Fitting an antibody to a helical Pseudomonas protein

How does an antibody hold a surface that is greasy in some places and charged in others? The site on this target, a crAss001_48 related protein from Pseudomonas, spreads across helices and loops where hydrophobic side chains sit among aspartates, asparagines and an arginine. A binder has to cover the first kind without stranding the others away from water.

The target sequence, possibly one domain of the protein, is: MRSKLADAAAPHPIAGDISHYPPHQQRVLIEYVELGDKLNKLNGFLETDLFKSLSAAEQERMTVQRGAMGDYHGVLADRIAAFGGEA

The starting antibody Fv, with its heavy-chain and light-chain variable domains, is: VH: QVQLQQSGPGLVKPSGTLSLTCAVSGASILDKAKYSWVRQSPGRGLEWIGGIDFTLNTSYSPSLKSRVTMSVDQPKNQFSLHLTSVTAADTAVYYCARGLNYFDYWGQGTLVTVSS VL: DIQLTQSPSSLSVSVGDRVTITCRASQAISNRLAWYQQKPGKAPKLLLYAASTLHSGVPSRFSGSGSGTDFTLTISSLQPEDFATYYCQHYDFLPFFGGGTKVEIK

Backbone model:
């Protein structure tokens, strides 16, 4: 049972009102914002001395993780841009 | 359709504050978008300054972040740029733009000259 | 920061020519790259995003290719309205622009 994680029930403190989007689009908007926050924090950590002190293997894994998060974040942005009508 | 209309003074004194406003029509500024400022000086091409998204989170260019702030006036559907402690190096054409990662709508541009 | 190097910085061409412009990233950015056209005194206009996806309303003579570090914008048969400066922009975290390529009449 992972619905608790998937629901991330706690509303992100979004200033705009997104309640007018269908529920599945609301989830995309929230996921985009949350992933962006996580990506920003990861980018910051990758510049720290603590990161540079990790094993080479862990540095590589986290760098790959950052890339995957960036790709996913970009796809979410593209999906959001298409809300309101597919051409 | 979304349109962006810029306003603000085109002349700013050194050490002063550059202030520009972008009025958005055709969409709510808090609706699923990020609004940014981008500038272009002669010989330098385009430089992203910062942006504010639909959650009111701001992000700024690392080279400018100590001098830049952005804000939203929700009733007027406008967002603004403030760049402090300007020098001649800040002379540029300033654009507002819309897009989460890349910019599909742009304002008309405002030449801001920093001069005594 | 990930730098973008565009080449050439300018080129002189004729209507009907095939035009190829390159953009090279200093680090791999997958397909997180956009292309813009800008005419003098006008704002940039989005042409492509995700390296190869045509923005709505952009003529099919424009195409993009590449992934990782090496990217190409191609105009298959240049039209009079295509004389302009072209910019690439990555969105690997924060947006950054290339230096531009001016396409001018021969």
């Amino acid at each position: 049972m992972r619905s608790k994680l998937a629901d991330a029930a706690a509303p992100h403190p979004i200033a705009g009102d997104i309640s007018h989007y269908p529920p599945h689009q609301q989830r995309v908007l929230i996921e985009y914002v949350e992933l962006g926050d996580k990506l920003n924090k990861l980018n910051g950590f990758l510049e720290t001395d603590l990161f540079k002190s990790l094993s080479a293997a862990e540095q590589e894994r986290m760098t790959v993780q950052r890339g995957a998060m960036g790709d996913y974040h970009g796809v979410l942005a593209d999906r959001i841009a298409a809300f309101g009508g597919e051409a | 359709q979304v349109q962006l209309q810029q306003s603000g003074p085109g002349l700013v004194k050194p050490s002063g504050t550059l202030s520009l406003t972008c009025a958005v029509s055709g969409a709510s500024i808090l609706d699923k978008a990020k609004y940014s400022w981008v500038r272009q000086s002669p010989g330098r091409g385009l430089e992203w300054i910062g942006g504010i998204d639909f959650t009111l989170n701001t992000s700024y260019s690392p080279s400018l972040k100590s001098r830049v702030t952005m804000s939203v006036d929700q009733p007027k559907n406008q967002f603004s740029l403030h760049l402090t402690s300007v020098t001649a190096a800040d002379t540029a054409v300033y654009y507002c733009a819309r897009g989460l990662n890349y910019f599909d709508y742009w304002g008309q541009g405002t030449l801001v000259t920093v001069s005594s | 920061d990930i730098q973008l190097t565009q080449s050439p910085s300018s080129l002189s061409v004729s209507v009907g020519d095939r035009v190829t412009i390159t953009c090279r990233a200093s680090q791999a950015i997958s397909n997180r790259l956009a292309w813009y056209q800008q005419k003098p005194g006008k704002a940039p206009k989005l042409l492509l995003y995700a390296a190869s996806t045509l923005h709505s309303g952009v003529p099919s003579r424009f195409s993009g290719s590449g992934s990782g570090t090496d990217f190409t914008l191609t105009i298959s048969s240049l039209q009079p309205e295509d004389f302009a400066t072209y910019y690439c922009q990555h969105y690997d975290f924060l947006p950054f622009f290339g230096g531009g390529t001016k396409v001018e009449i021969k």

Every structure and every effect on binding described here comes from computation, not experiment. Residues are numbered sequentially along each chain, not by an antibody convention. Each design makes one substitution in the working design, meaning the best one so far.

Which binds more strongly, the starting design or one with heavy-chain K32F? Neither; they are predicted to be about equal. In CDR-H1, the lysine lies against target Y21, I80 and F83 and hydrogen bonds to the I80 backbone. Phenylalanine keeps Y21 and F83 and reaches G84, but gives up that bond, and the pose shifts. Gains and losses may simply cancel, and the starting design stays.

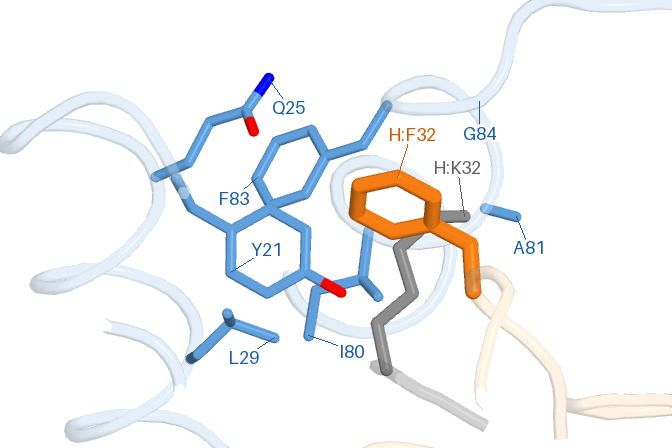
Heavy-chain K32F, with the old side chain in gray, the new one in orange, and target residues including Y21, I80 and F83 in blue. The close-ups each come from a single predicted structure, whose polar contacts are dashed; the text follows the consensus of the predictions, so the two can differ.

Would light-chain D92N hurt the antibody's grip? No, it is predicted to help, and it enters the working design. The CDR-L3 aspartate forms a salt bridge with target R66, whereas the neutral asparagine rests on target G70. As the pose shifts, light-chain R32 gains a salt bridge with target D78 and a hydrogen bond to the G74 backbone. Shedding a negative charge near a helix that carries D71 and D78 may be worth more than the lost ion pair.

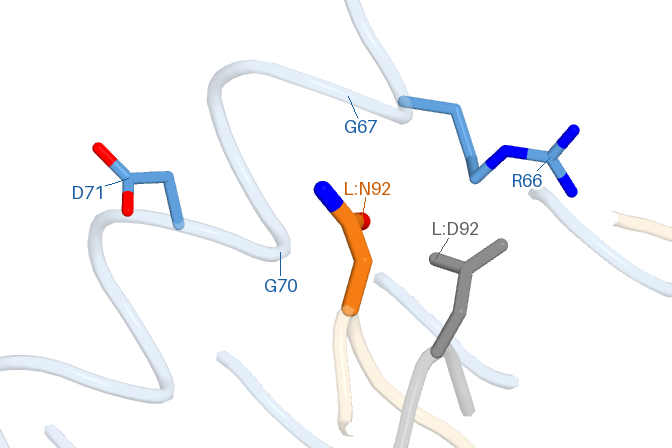
Light-chain D92N beside target R66, G67, G70 and D71.

Does binding survive light-chain F93G intact? No, it is predicted to weaken sharply. This CDR-L3 phenylalanine fits against target G36, L39, N40 and H73, bridging two helices. With glycine, the antibody cannot be placed on the target reliably. Losing the ring and loosening the backbone could both contribute, and F93 stays.

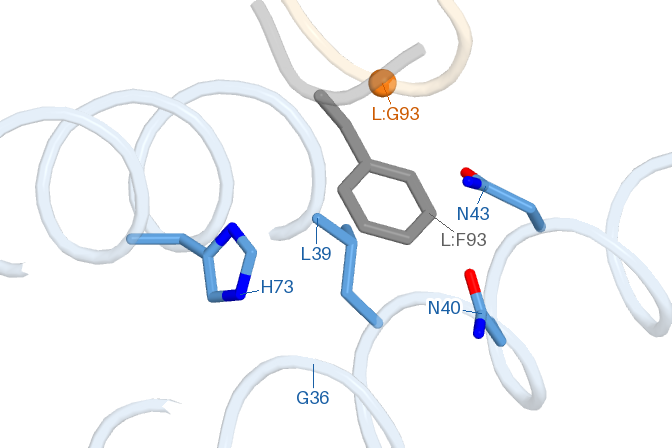
Light-chain F93G with target G36, L39, N40, N43 and H73.

How does light-chain F93M alter the interaction? The modelled interaction is diminished, so the substitution is dropped. Methionine only grazes target L39, N43 and G70, and in the shifted pose light-chain R32 loses its salt bridge with target D71. A flexible hydrophobic chain seems a poor stand-in for a flat ring here.

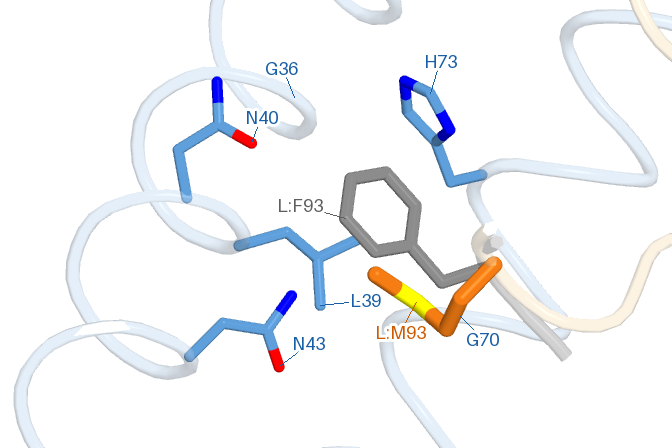
Light-chain F93M among target residues including L39, N43, G70 and H73.

Does heavy-chain L100F hurt or help? It is predicted to help a great deal, and it joins D92N in the working design. The CDR-H3 leucine touches target Y32, A77 and I80, while phenylalanine settles on I80 and A81. The pose adjusts, bringing heavy-chain F54 onto target Y21 and I80 and away from V33. The broad ring may cover this hydrophobic stretch of helix better, though some of the benefit could come from that rearrangement.

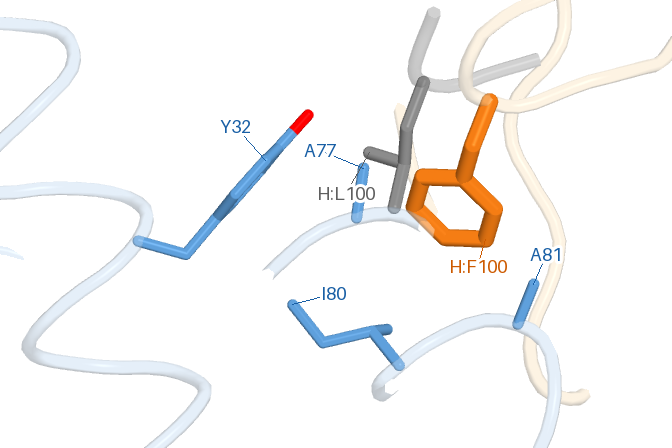
Heavy-chain L100F with target Y32, A77, I80 and A81.

Would heavy-chain T55S make the binder better? Probably not; its predicted binding is far worse, and threonine stays. In CDR-H2, T55 nestles against target I14, I18 and L29 and makes a backbone-to-backbone hydrogen bond with G16. Serine, in a shifted pose, contacts only target V33. The two side chains differ by one methyl group, which suggests that this methyl helps seat the loop among the target's hydrophobic residues.

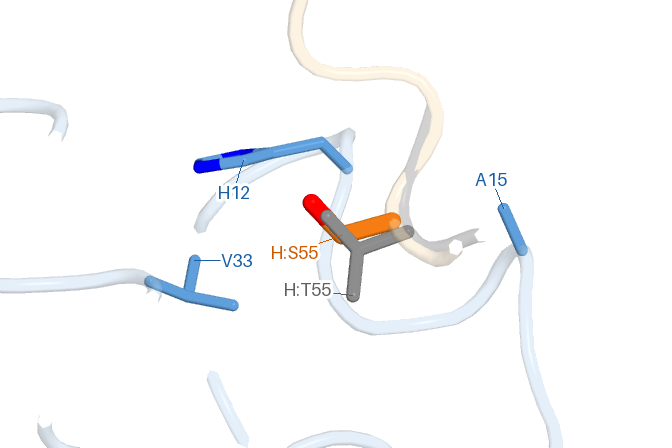
Heavy-chain T55S near target H12, A15 and V33, with the old binder laid onto the new pose.

How does light-chain F93L rank against the working design? The working design is predicted to bind much more strongly and is kept. Leucine yields no dependable pose to replace the ring's contacts with target G36, L39, N40 and H73. It is greasy but branched, so shape appears to matter as well as hydrophobicity.

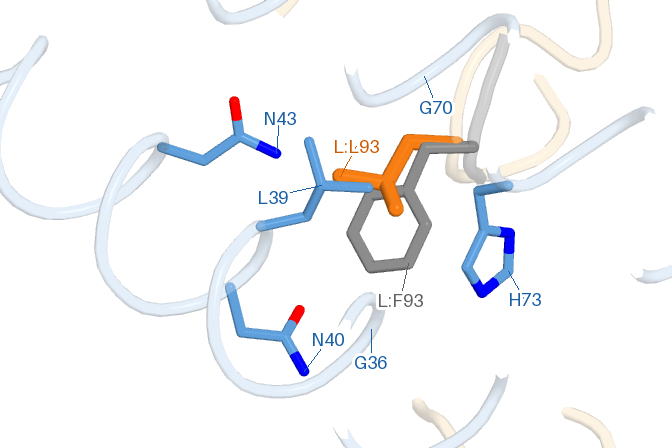
Light-chain F93L laid onto the earlier design's pose, near target residues including G36, L39, N40 and H73.

Would heavy-chain N57Y hurt how the binder sticks? No, it is expected to have no real effect. Both residues touch target V33 from CDR-H2, and tyrosine adds a hydrogen bond to target D37. Light-chain contacts around target R66 also reshuffle. New polar contacts often do little more than replace bonds to water, which may be the case here. Asparagine stays.

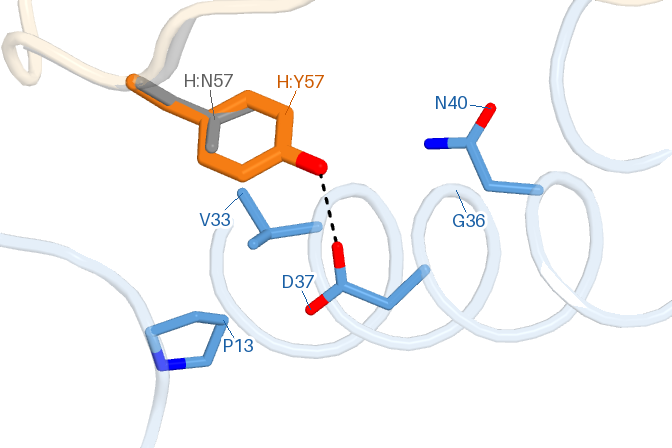
Heavy-chain N57Y with target P13, V33, G36, D37 and N40.

Does binding come through light-chain L94H intact? Yes, it is predicted to be about the same. Leucine and histidine both just brush target N40 from CDR-L3, so there is probably little to gain or lose in this swap. Heavy-chain F100 picks up target A77, but the working design does not change.

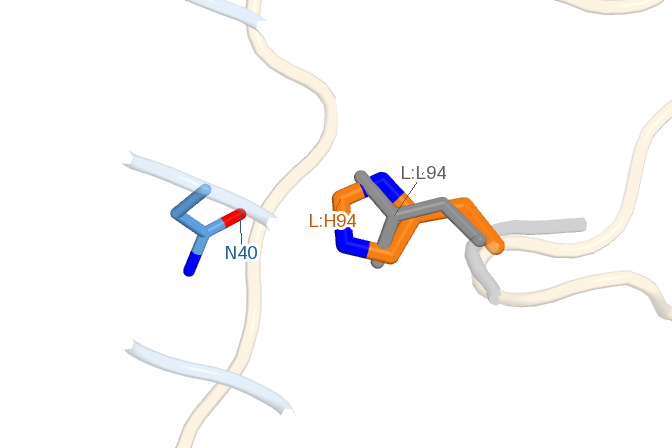
Light-chain L94H beside target N40.

What does light-chain F93R do to the interaction? It greatly diminishes the predicted binding and is discarded. No trustworthy pose emerges with arginine. A long, charged side chain is presumably ill suited to the spot the ring fills by target L39 and H73, especially with the positive target R66 nearby.

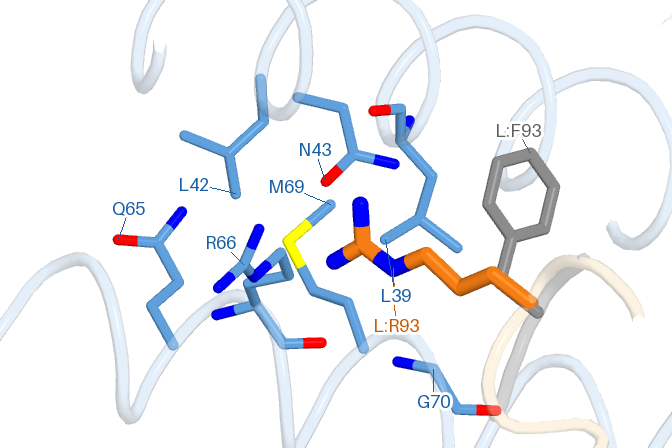
Light-chain F93R laid onto the earlier design's pose, near target residues including L39, N43, R66 and M69.

Does light-chain L94F help or hurt? It is predicted to hurt badly, so leucine remains. Although leucine only skims target N40, phenylalanine leaves the complex without a convincing arrangement. The contacts do not explain this. Since histidine is tolerated, the larger ring might disturb the loop that presents F93.

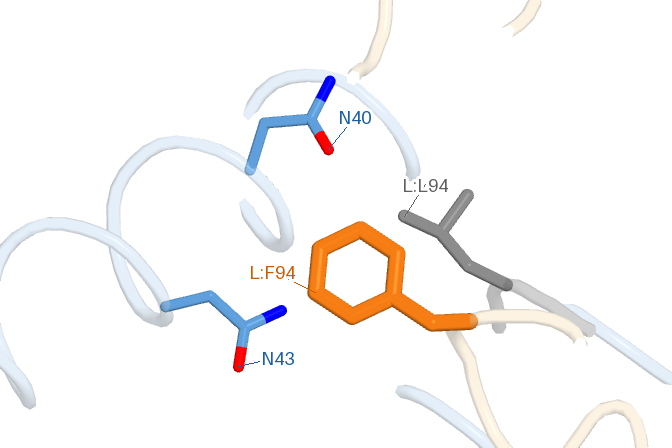
Light-chain L94F with target N40 and N43.

Would heavy-chain N57G improve the binder? Probably not; it looks far worse in the model and is set aside. Asparagine leans on target V33, while glycine makes no lasting contact. The pose moves, and neighbouring heavy-chain T55 and L56 lose target I18 and G16, respectively. Given that tyrosine works about as well as asparagine, the position may need a side chain that reaches V33 and steadies the loop.

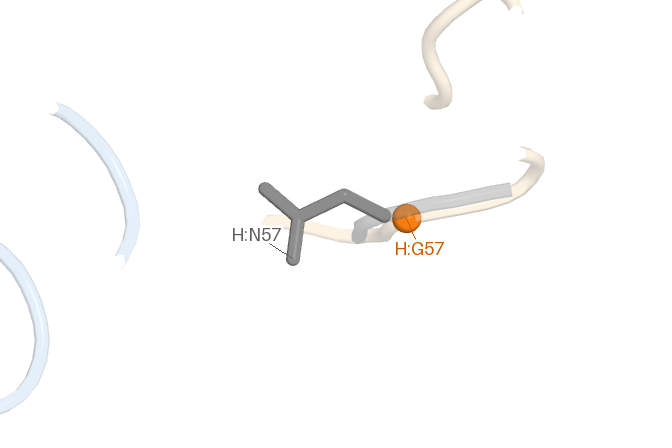
Heavy-chain N57G, with the old binder laid onto the new pose and no target residue close enough to draw.

Which binds more strongly now, the working design or its heavy-chain K32F variant? The variant is predicted to be stronger, and it becomes the working design. Lysine and phenylalanine both contact target Y21, F83 and G84, but a ring plausibly suits those aromatic neighbours better. Heavy-chain N57 also gains a hydrogen bond to the target A15 backbone, and heavy-chain F100 reaches target A77. The same substitution makes no clear difference in the starting design, perhaps because there the lysine has a hydrogen bond to lose.

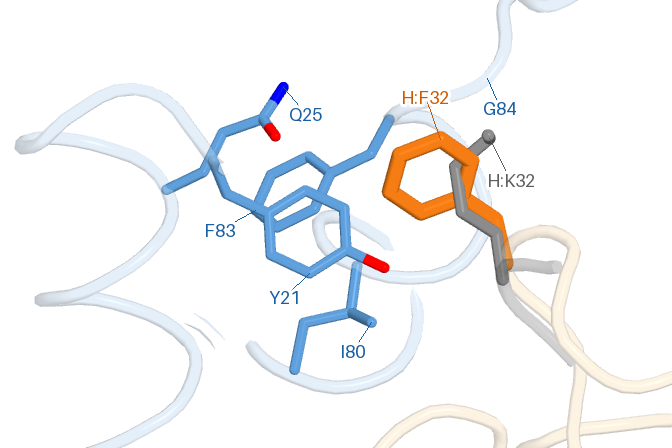
Heavy-chain K32F with target Y21, Q25, I80, F83 and G84.

Would light-chain P95T hurt the binder's hold? Yes, it is predicted to, and proline stays. Neither residue has a persistent contact with the target, yet the pose shifts. Heavy-chain F54 loses target Y21 and heavy-chain T55 loses target I14, despite new contacts elsewhere. The effect is probably indirect, with proline's rigidity helping to shape CDR-L3.

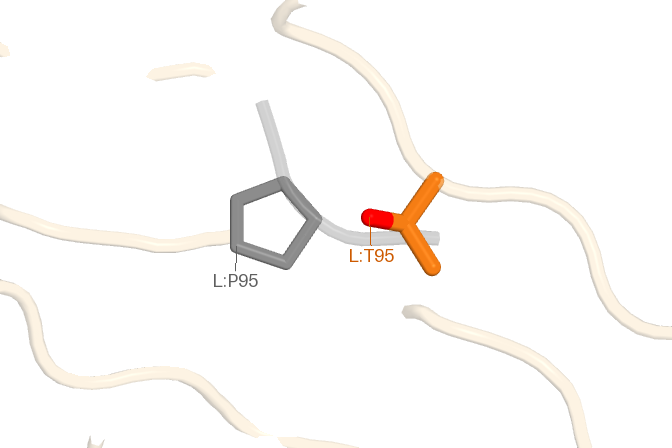
Light-chain P95T, with no target residue close enough to draw.

Does binding survive heavy-chain S59N? Yes, the computed binding is essentially unchanged. This CDR-H2 serine has no regular partner on the target, while the longer asparagine hydrogen bonds to target N40. That bond may only repay the cost of displacing water, and serine is kept.

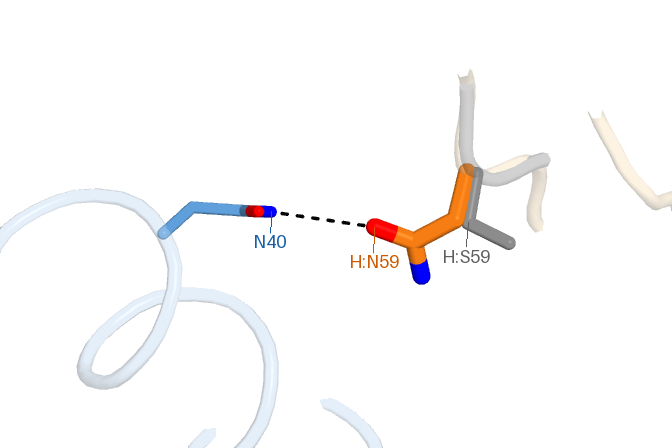
Heavy-chain S59N beside target N40.

How does heavy-chain F100V change the interaction? The predicted interaction is greatly diminished, so F100 stays. Valine still touches target A77 and A81 but no longer reaches I80. Contact with I80 cannot be the whole story, because leucine makes it too and also falls well short of phenylalanine. The ring's size and flat face probably matter.

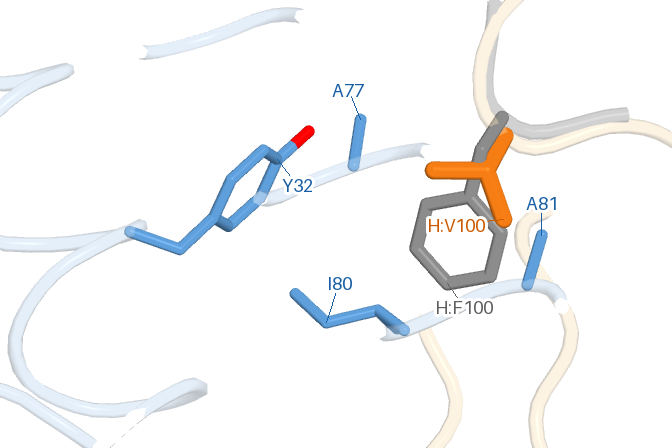
Heavy-chain F100V with target Y32, A77, I80 and A81.

Does heavy-chain A33S hurt or help? Neither, according to the prediction. This CDR-H1 position makes no consistent contact with the target as alanine or as serine, so the added hydroxyl seems to have nothing to do. Alanine is retained.

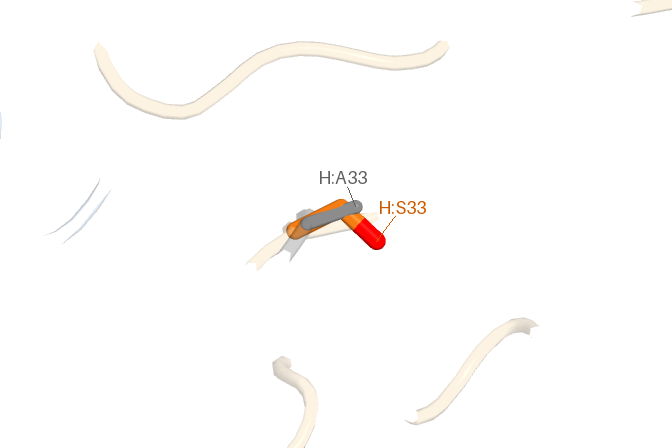
Heavy-chain A33S, with no target residue close enough to draw.

The best design overall combines heavy-chain K32F/L100F with light-chain D92N. It is predicted to bind far better than the start, and its interface is modelled with confidence.

Its sequence is: VH: QVQLQQSGPGLVKPSGTLSLTCAVSGASILDFAKYSWVRQSPGRGLEWIGGIDFTLNTSYSPSLKSRVTMSVDQPKNQFSLHLTSVTAADTAVYYCARGFNYFDYWGQGTLVTVSS VL: DIQLTQSPSSLSVSVGDRVTITCRASQAISNRLAWYQQKPGKAPKLLLYAASTLHSGVPSRFSGSGSGTDFTLTISSLQPEDFATYYCQHYNFLPFFGGGTKVEIK

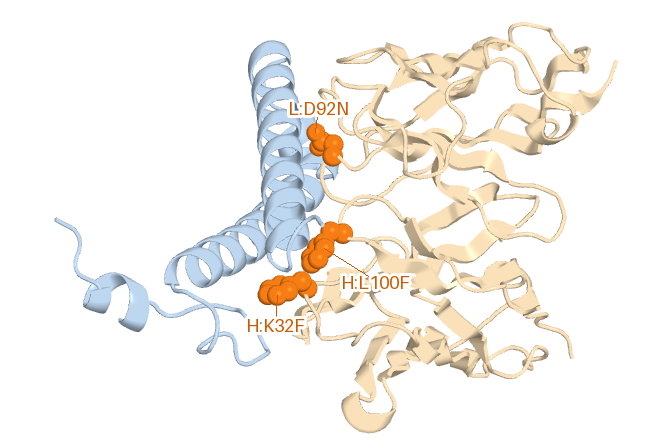
The whole final complex, with the target in pale blue, the binder in pale orange, and the side chains of heavy-chain K32F/L100F and light-chain D92N as orange spheres.

What does this target want from a binder? The predictions favor aromatic rings on its hydrophobic patches: heavy-chain F100 on target A77, I80 and A81, light-chain F93 on target G36, L39, N40 and H73, and, with the other substitutions in place, heavy-chain F32 by target Y21 and F83. Heavy-chain F54, which is never varied, adds a ring against target Y21, L29 and I80. Beside it, the predictions favor the methyl-bearing heavy-chain T55 against target I14, I18 and L29, and a side chain at heavy-chain position 57 that reaches target V33. Along the acidic stretch of helix they prefer neutral light-chain N92 to aspartate, with light-chain R32 pairing with target D71 and D78.

The same predictions argue against replacing the ring at light-chain 93 or heavy-chain 100 with a non-aromatic side chain, trimming heavy-chain 55 or 57, putting phenylalanine at light-chain 94, or swapping light-chain P95 for threonine. Extra hydrogen bonds to target D37 or N40 bring no clear predicted gain, so close-fitting hydrophobic contacts, and the loop shapes that support them, come first.